Side chain swaps in a nanobody against a DUF7674 protein

The target was a DUF7674 domain-containing protein from Burkholderiales.

Target sequence: MDPVVALYQSVKEKFPALSVRADAFHKTRWEDMLDIGAEYAWFEALADALNDEMRRGIPYQTHKALFEYIAGAYTAGSTAVKQCIDVSFVENLFWQIPSERCAPYWKAVPSAIKELYLDFHHREP

Starting nanobody, numbered sequentially along the chain: QVQLVESGGALVQPGGSLRLSCAASGFPVSRFNSRWYRQAPGKEREWVAGMLHVGGFTSYEDSVKGRFTISRDDARNTVYLQMNSLKPEDTAVYYCNVFRRTEYWGQGTQVTVSS

Predicted starting complex, target first:
Amino acid sequence: MDPVVALYQSVKEKFPALSVRADAFHKTRWEDMLDIGAEYAWFEALADALNDEMRRGIPYQTHKALFEYIAGAYTAGSTAVKQCIDVSFVENLFWQIPSERCAPYWKAVPSAIKELYLDFHHREP
Amino acid sequence: QVQLVESGGALVQPGGSLRLSCAASGFPVSRFNSRWYRQAPGKEREWVAGMLHVGGFTSYEDSVKGRFTISRDDARNTVYLQMNSLKPEDTAVYYCNVFRRTEYWGQGTQVTVSS
């Protein structure tokens, strides 16, 4: 099994409520397009869902386990998993979120996620 | 300035081939998901082909599968649509689209397939 597909399936199994929200964002971004590679693209939608949780004032503690799971998958993962997490998930995280809503998450996310974000964006959110 | 400019649309006979180009400026096209849409007269714009920015995945609308190929040249910052075995029903204005956190559209290029 493709390790990115395996990660996708495990995240949906372990975090079903957030994953339902990510599915809605994914459908909106891609509409009725073919699903080849959809699991890779889905991680952009996972970041969309978490960004929306931040906008709504949902505390980091609600999603702490998810962030730790993704950071662990990054550290242990294949090149494909690392690239997917970096480019699809982390690059899209915190997009257009007010600083006061970002700050509790930014303070608390695992260092692997912080490092990826800073390496691409060259600034804190 | 972010810009997408399509080119390569032409009048061609059925069974012919064309290659459309979508030149991006102001951003690296490799960081975006790329799509081609088309709009025939009197119809809604429809999706034709897509390319995911990560993993090298491509996908196609059923009526063009096997005939059309989306590709990207990162050195030229350009997305392509190779169209083979063209049919009259492929006649449309073809639009390049890229999207990620933001979405950009080109202005379109006319493809006309007529006998």

All structures and binding outcomes here were computed predictions, and none was measured in an experiment.

The first mutant, bearing F57→E in CDR2, was predicted to stick to the target worse than the starting design, which remained the incumbent. The phenylalanine ring had rested on target I36, G37 and Y40, a largely nonpolar patch. With glutamate the binder could not be placed reliably, plausibly because a charged group is costly to bury against such a surface.

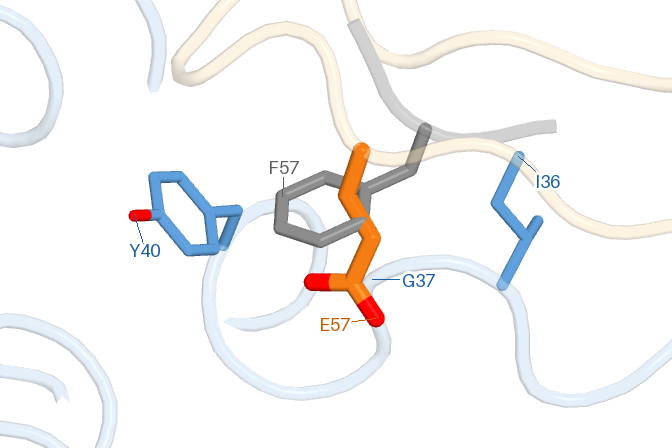
F57→E beside target I36, G37 and Y40, with the old side chain in gray, the new one in orange and target residues in blue. In every panel, a dashed line is a polar contact in that particular model; the text goes by what most predictions agree on, which may be fewer bonds.

Introducing F57→S also decreased predicted affinity, and the swap was dropped. Again no dependable binding pose emerged. Serine is uncharged but far too small to cover target I36, G37 and Y40, which suggested that losing the ring was damaging even without an added charge.

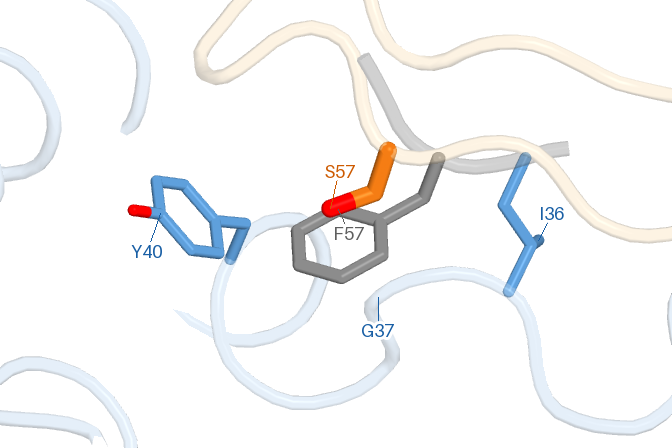
F57→S with target I36, G37 and Y40.

The predicted effect of L52→I in CDR2 was stronger binding, and this mutant became the incumbent. Isoleucine kept leucine's contacts with target W30, G37 and A41 and added L34. Elsewhere, binder R35 met target W30, and binder S59 and K65 engaged target D35 through a hydrogen bond and a salt bridge respectively, while binder R100 lost its packing on target E44. Branching closer to the backbone may have seated the binder more snugly against this target loop.

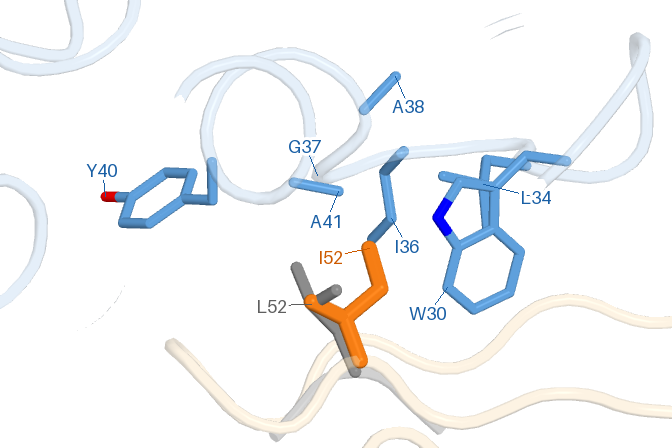
L52→I among target W30, L34, G37 and A41.

Judged against the incumbent, I52→F conferred greatly diminished binding in the prediction, so I52 stayed. Isoleucine had fitted among target W30, L34, G37 and A41, whereas phenylalanine gave no trustworthy complex. Both are hydrophobic, so the likelier problem was a rigid ring too large for the space.

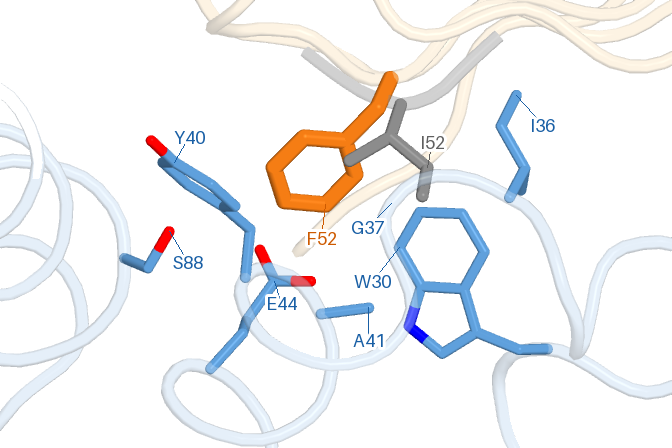
I52→F with target W30, G37, Y40 and A41.

Applied to the incumbent, F57→I strongly disfavored modelled binding and was discarded. The binder no longer had a well-defined position on the target. Nonpolar character alone was apparently insufficient at position 57, perhaps because a branched chain cannot lie across target I36, G37 and Y40 as a flat ring does.

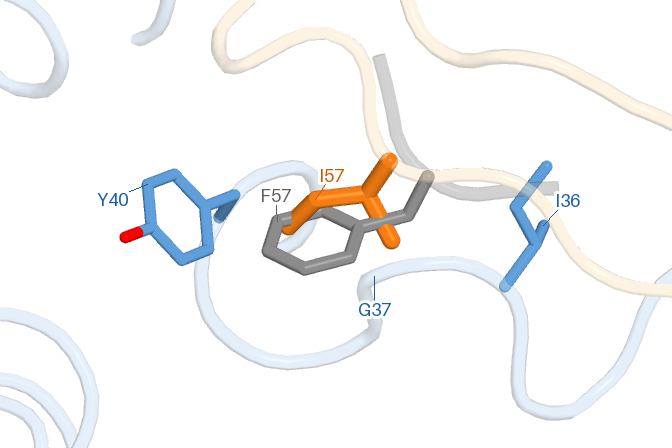
F57→I next to target I36, G37 and Y40.

The mutant bearing S59→M in CDR2 and T102→W in CDR3 was expected to hold the target less well than the incumbent, and neither swap was kept. Serine had touched target L34 and D35 and hydrogen-bonded to the D35 backbone. Methionine, lacking a hydroxyl, lay against target W30 and M33 instead. The new tryptophan packed against target W95, which threonine had only grazed, but binder I52 lost target L34 and binder F57 lost target I36. A looser grip on that loop was a plausible cause, though neither swap was tested alone.

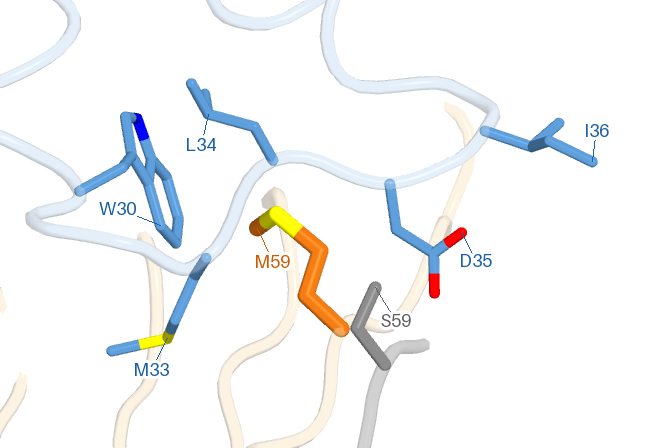
S59→M with target W30, M33, L34 and D35.

Introducing I52→L and F57→L together sharply decreased computed affinity, and the incumbent stood. No reliable pose remained to compare with the old packing around target W30, G37 and Y40. The first swap undid an earlier gain and the second removed the aromatic ring, so both may have contributed.

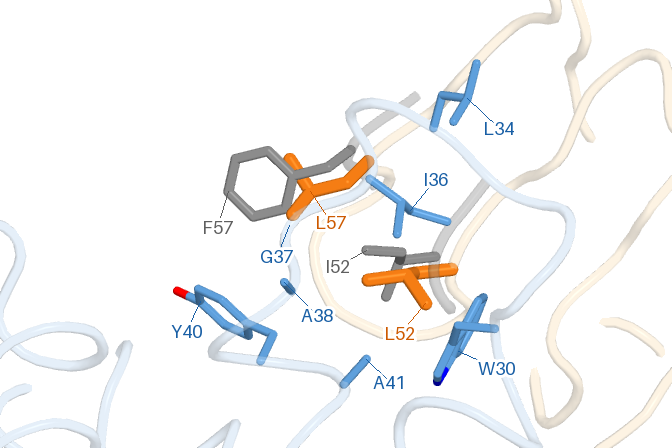
I52→L and F57→L with target W30, L34, I36, G37, Y40 and A41.

With F99→T in CDR3, predicted binding became neither stronger nor weaker, and the swap was not adopted. Phenylalanine had leaned on target R29 and W30, while threonine made no consistent contact. Binder V54 and T102 gained packing on target C84 and W95 respectively, and binder R100 and R101 lost hydrogen bonds to target N92. Unlike the ring at position 57, this one seemed dispensable.

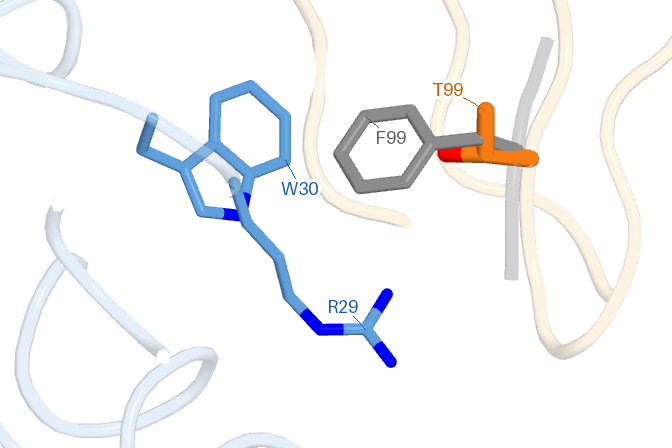
F99→T beside target R29 and W30.

Compared with the incumbent, F99→E conferred improved predicted binding and was carried forward. Glutamate gave up target W30 but stayed against target R29 and formed a salt bridge with it. Since removing the ring had been neutral with threonine, the charge pair was the probable source of the gain. It apparently outweighed both the nearby negative charge of target E44 and the loss of a backbone hydrogen bond from binder R100 to target R29.

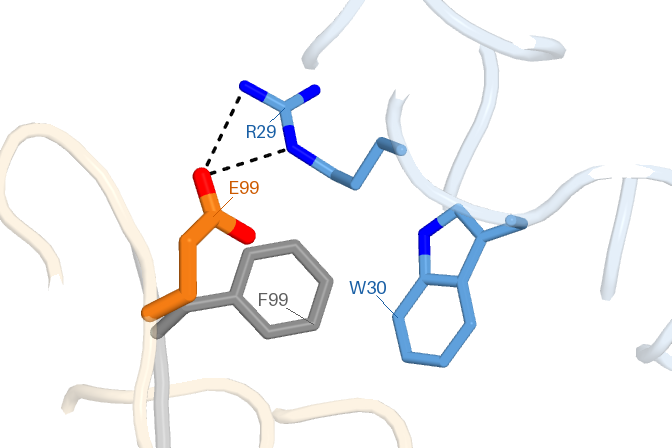
F99→E beside target R29 and W30.

Applied together, V54→I in CDR2 and R100→P in CDR3 heavily disfavored computed binding, and both were dropped. The mutant had no credible pose. Valine had sat against target Y40 and V87, while arginine had formed salt bridges with target E44 and E91 and a hydrogen bond to the V87 backbone. Proline removes that charge and constrains the loop, making it a natural suspect, but the extra bulk at position 54 could not be ruled out.

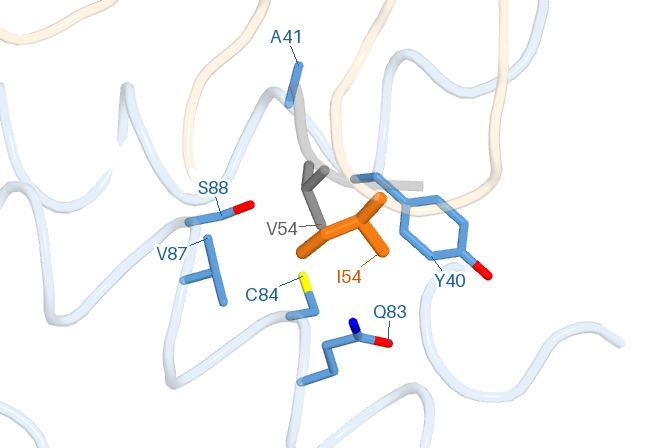
V54→I among target Y40, Q83, C84 and V87.

The binder bearing R100→K was predicted to stick better than the incumbent and replaced it. Lysine kept the salt bridge to target E91, the hydrogen bond to the V87 backbone and the packing on E44, though not the E44 salt bridge. The backbone hydrogen bond to target R29 returned, and binder R101 gained a salt bridge with target E91. A slimmer positive group may have fitted this acidic site more easily.

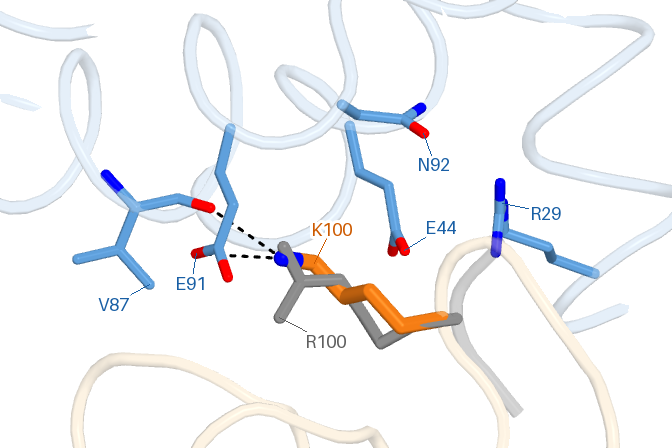
R100→K with target R29, E44, V87 and E91.

Introducing R31→M in CDR1 left modelled affinity about unchanged, and R31 was retained. Methionine preserved the contact with target F120 but could not form arginine's salt bridge to target E91. Among other shifts, binder K100 gained a hydrogen bond to target N92 and binder H53 lost packing on target E44 and S88. The salt bridge seemed expendable, perhaps because CDR3 also supplied positive partners for target E91.

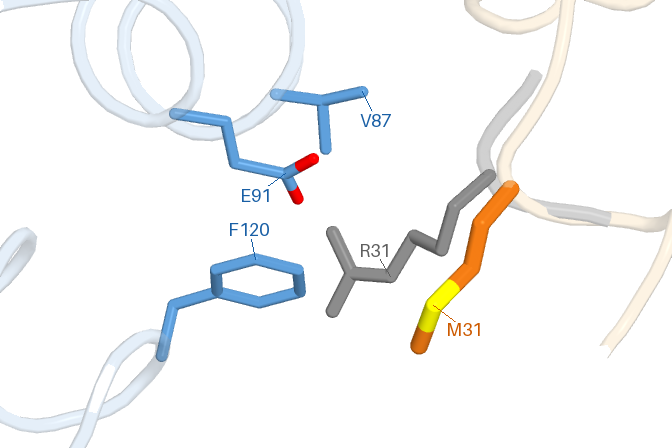
R31→M near target V87, E91 and F120.

The expected effect of F57→W was much weaker binding, so phenylalanine stayed. Tryptophan reached the same target residues, I36, G37 and Y40, but binder S59 lost its packing on target D35 and binder Y60 lost its backbone hydrogen bond to that residue. The larger ring may have displaced the neighboring stretch of the binder, although these changes hardly explained so large a drop.

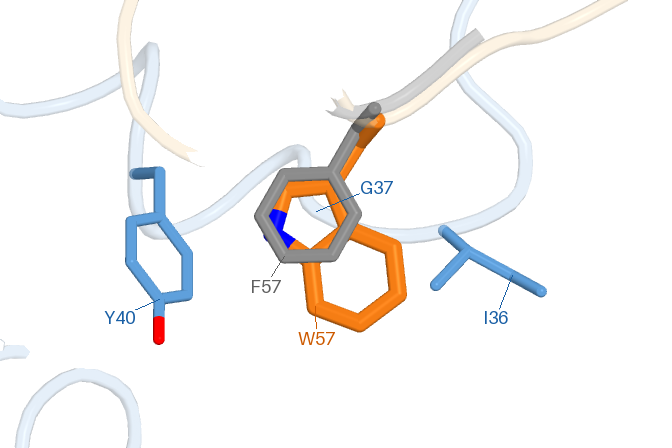
F57→W with target I36, G37 and Y40.

Judged against the incumbent, N33→H in CDR1 conferred far poorer predicted binding and was rejected. Like asparagine, histidine touched target W30 and hydrogen-bonded to target E44, and it also packed against E44. Around it, binder R35 lost its hydrogen bond to the target R29 backbone, and the bond from binder S59 moved from the backbone of target D35 to that of M33. Despite a new salt bridge from binder R31 to target D86, the bulkier side chain may have pushed the interface out of register.

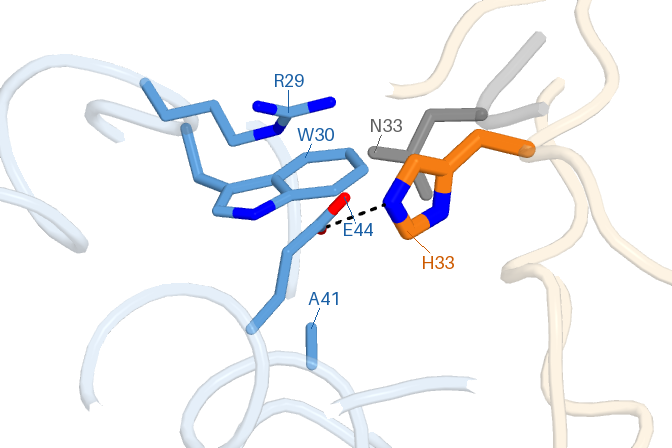
N33→H among target R29, W30, A41 and E44.

Applied to the incumbent, R101→P in CDR3 disfavored binding in the model and was not kept. Arginine had engaged target E91 through a salt bridge and a hydrogen bond to its backbone, and had lain against target N92 and W95. Proline retained only W95, and binder R31 also lost its salt bridge to target E91. Either the missing side chain contacts or proline's restricted backbone could have been responsible.

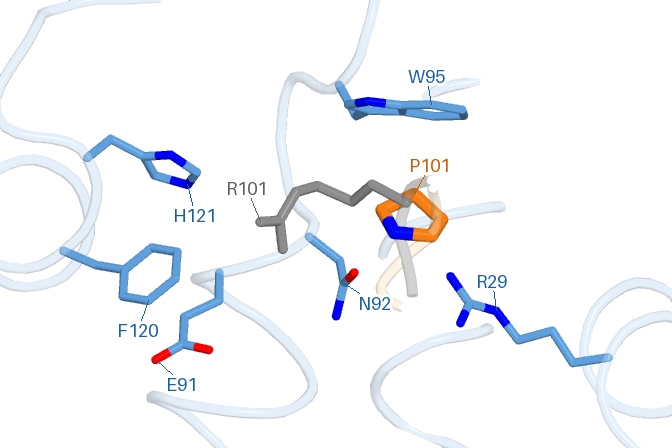
R101→P with target E91, N92 and W95.

The mutant bearing H53→S in CDR2 and T102→S in CDR3 was computed to bind better than the incumbent and took its place. Histidine had packed against target E44, V87 and S88 and hydrogen-bonded to S88, whereas serine simply hydrogen-bonded to E44. Position 102 only brushed target W95 before and after. Binder R31 gained a salt bridge to target D86 and binder V54 reached target C84, while binder K100 shifted its packing from target E44 to E91. Backbone hydrogen bonds to target R29 and D35 were lost. A smaller residue at 53 may have let its neighbors settle closer, but the gain could be assigned only to the pair.

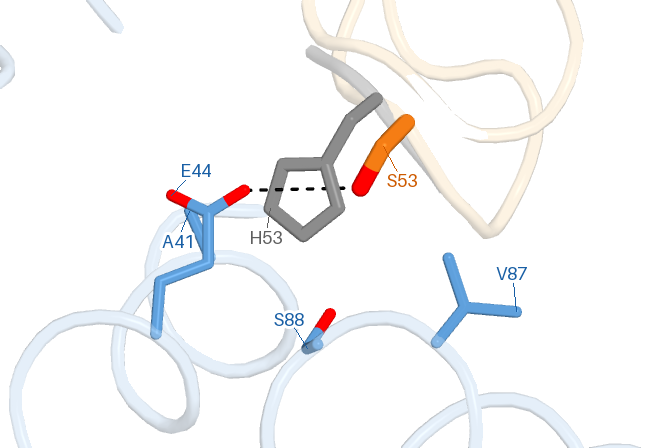
H53→S with target A41, E44, V87 and S88.

Introducing R31→V decreased predicted affinity, and arginine stayed. In this incumbent it had formed salt bridges with target D86 and E91 and touched V87 and F120. Valine kept only F120, and binder K100 lost its packing on target E91 and F120 while regaining E44. Since uncharged methionine had been tolerated, length and flexibility may have mattered more than charge, although the two swaps were made in different incumbents.

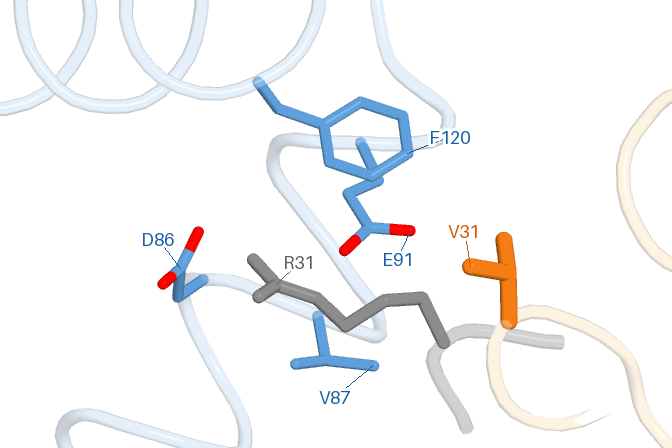
R31→V near target D86, V87, E91 and F120.

The modelled effect of P28→T in CDR1 together with V54→P in CDR2 was far weaker binding, and both were discarded. Position 28 went from skimming target F120 to having no stable contact. At 54, proline kept target C84 and V87 but lost Y40 and Q83, and binder K100 rearranged, losing its hydrogen bond to the target V87 backbone. The contacts pointed toward position 54, but removing one proline and adding another could have reshaped either loop.

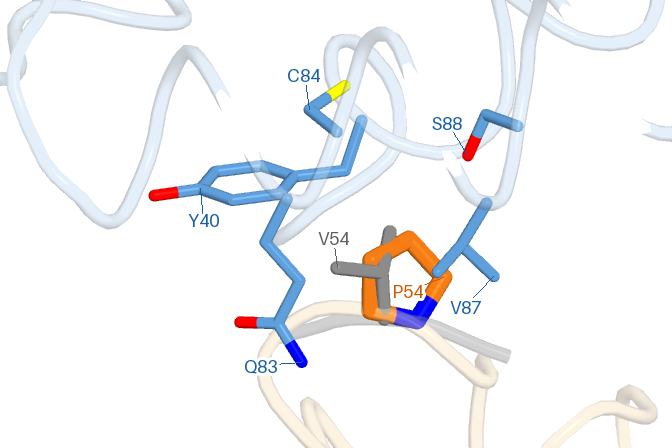
V54→P among target Y40, Q83, C84 and V87.

Against the incumbent, R101→G conferred no clear change in predicted binding and was not adopted. Arginine had packed against target N92 and W95, with a backbone hydrogen bond to N92. Glycine made only glancing contact with those residues and target R29, while binder Y60 regained its backbone hydrogen bond to target D35. The side chain thus seemed to add little, which suggested that proline's earlier cost came from its backbone, though the incumbent had changed in between.

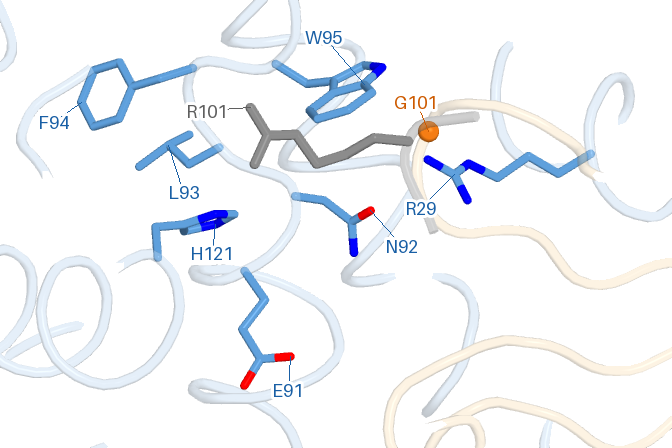
R101→G with target R29, N92 and W95.

The best design overall carried L52→I, H53→S, F99→E, R100→K and T102→S. It was predicted to bind far better than the starting nanobody, with a confidently modelled interface.

Final sequence: QVQLVESGGALVQPGGSLRLSCAASGFPVSRFNSRWYRQAPGKEREWVAGMISVGGFTSYEDSVKGRFTISRDDARNTVYLQMNSLKPEDTAVYYCNVEKRSEYWGQGTQVTVSS

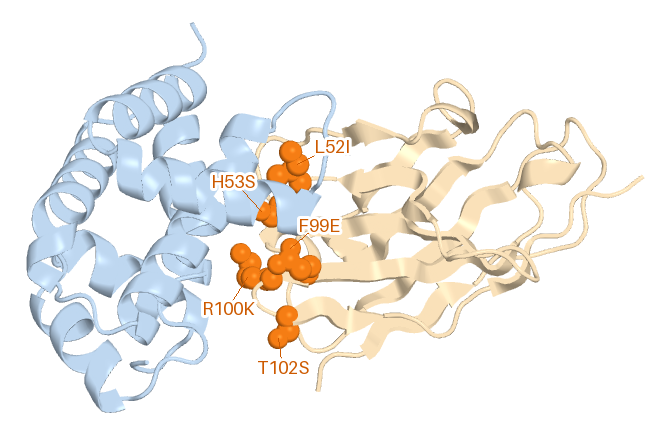
The whole final complex, with the target in pale blue, the binder in pale orange and side chains that differ from the start as orange spheres.

The predictions favored a binder with closely fitted nonpolar side chains in CDR2. Position 57 needed phenylalanine over target I36, G37 and Y40, since smaller, charged, branched and larger replacements all fared worse. Position 52 did best with isoleucine against target W30, L34, G37 and A41. The favored design also kept V54 against target Y40, Q83, C84 and V87, and S59 bonded to the target D35 backbone, although these two were varied only in pairs. Next to target E44, the predictions favored compact polar residues, namely asparagine at 33 and serine at 53, the latter introduced alongside serine at 102.

In CDR3 they favored complementary charges, with glutamate at 99 facing target R29 and lysine at 100 facing target E91. Position 31 appeared to want a long side chain reaching target F120, while position 101 tolerated the loss of its side chain. The changes to avoid, by these predictions, were larger rings at 33, 52 and 57, valine at 31, and new prolines in the contacting loops, which weakened modelled binding alone at 101 and as part of paired swaps at 54 and 100.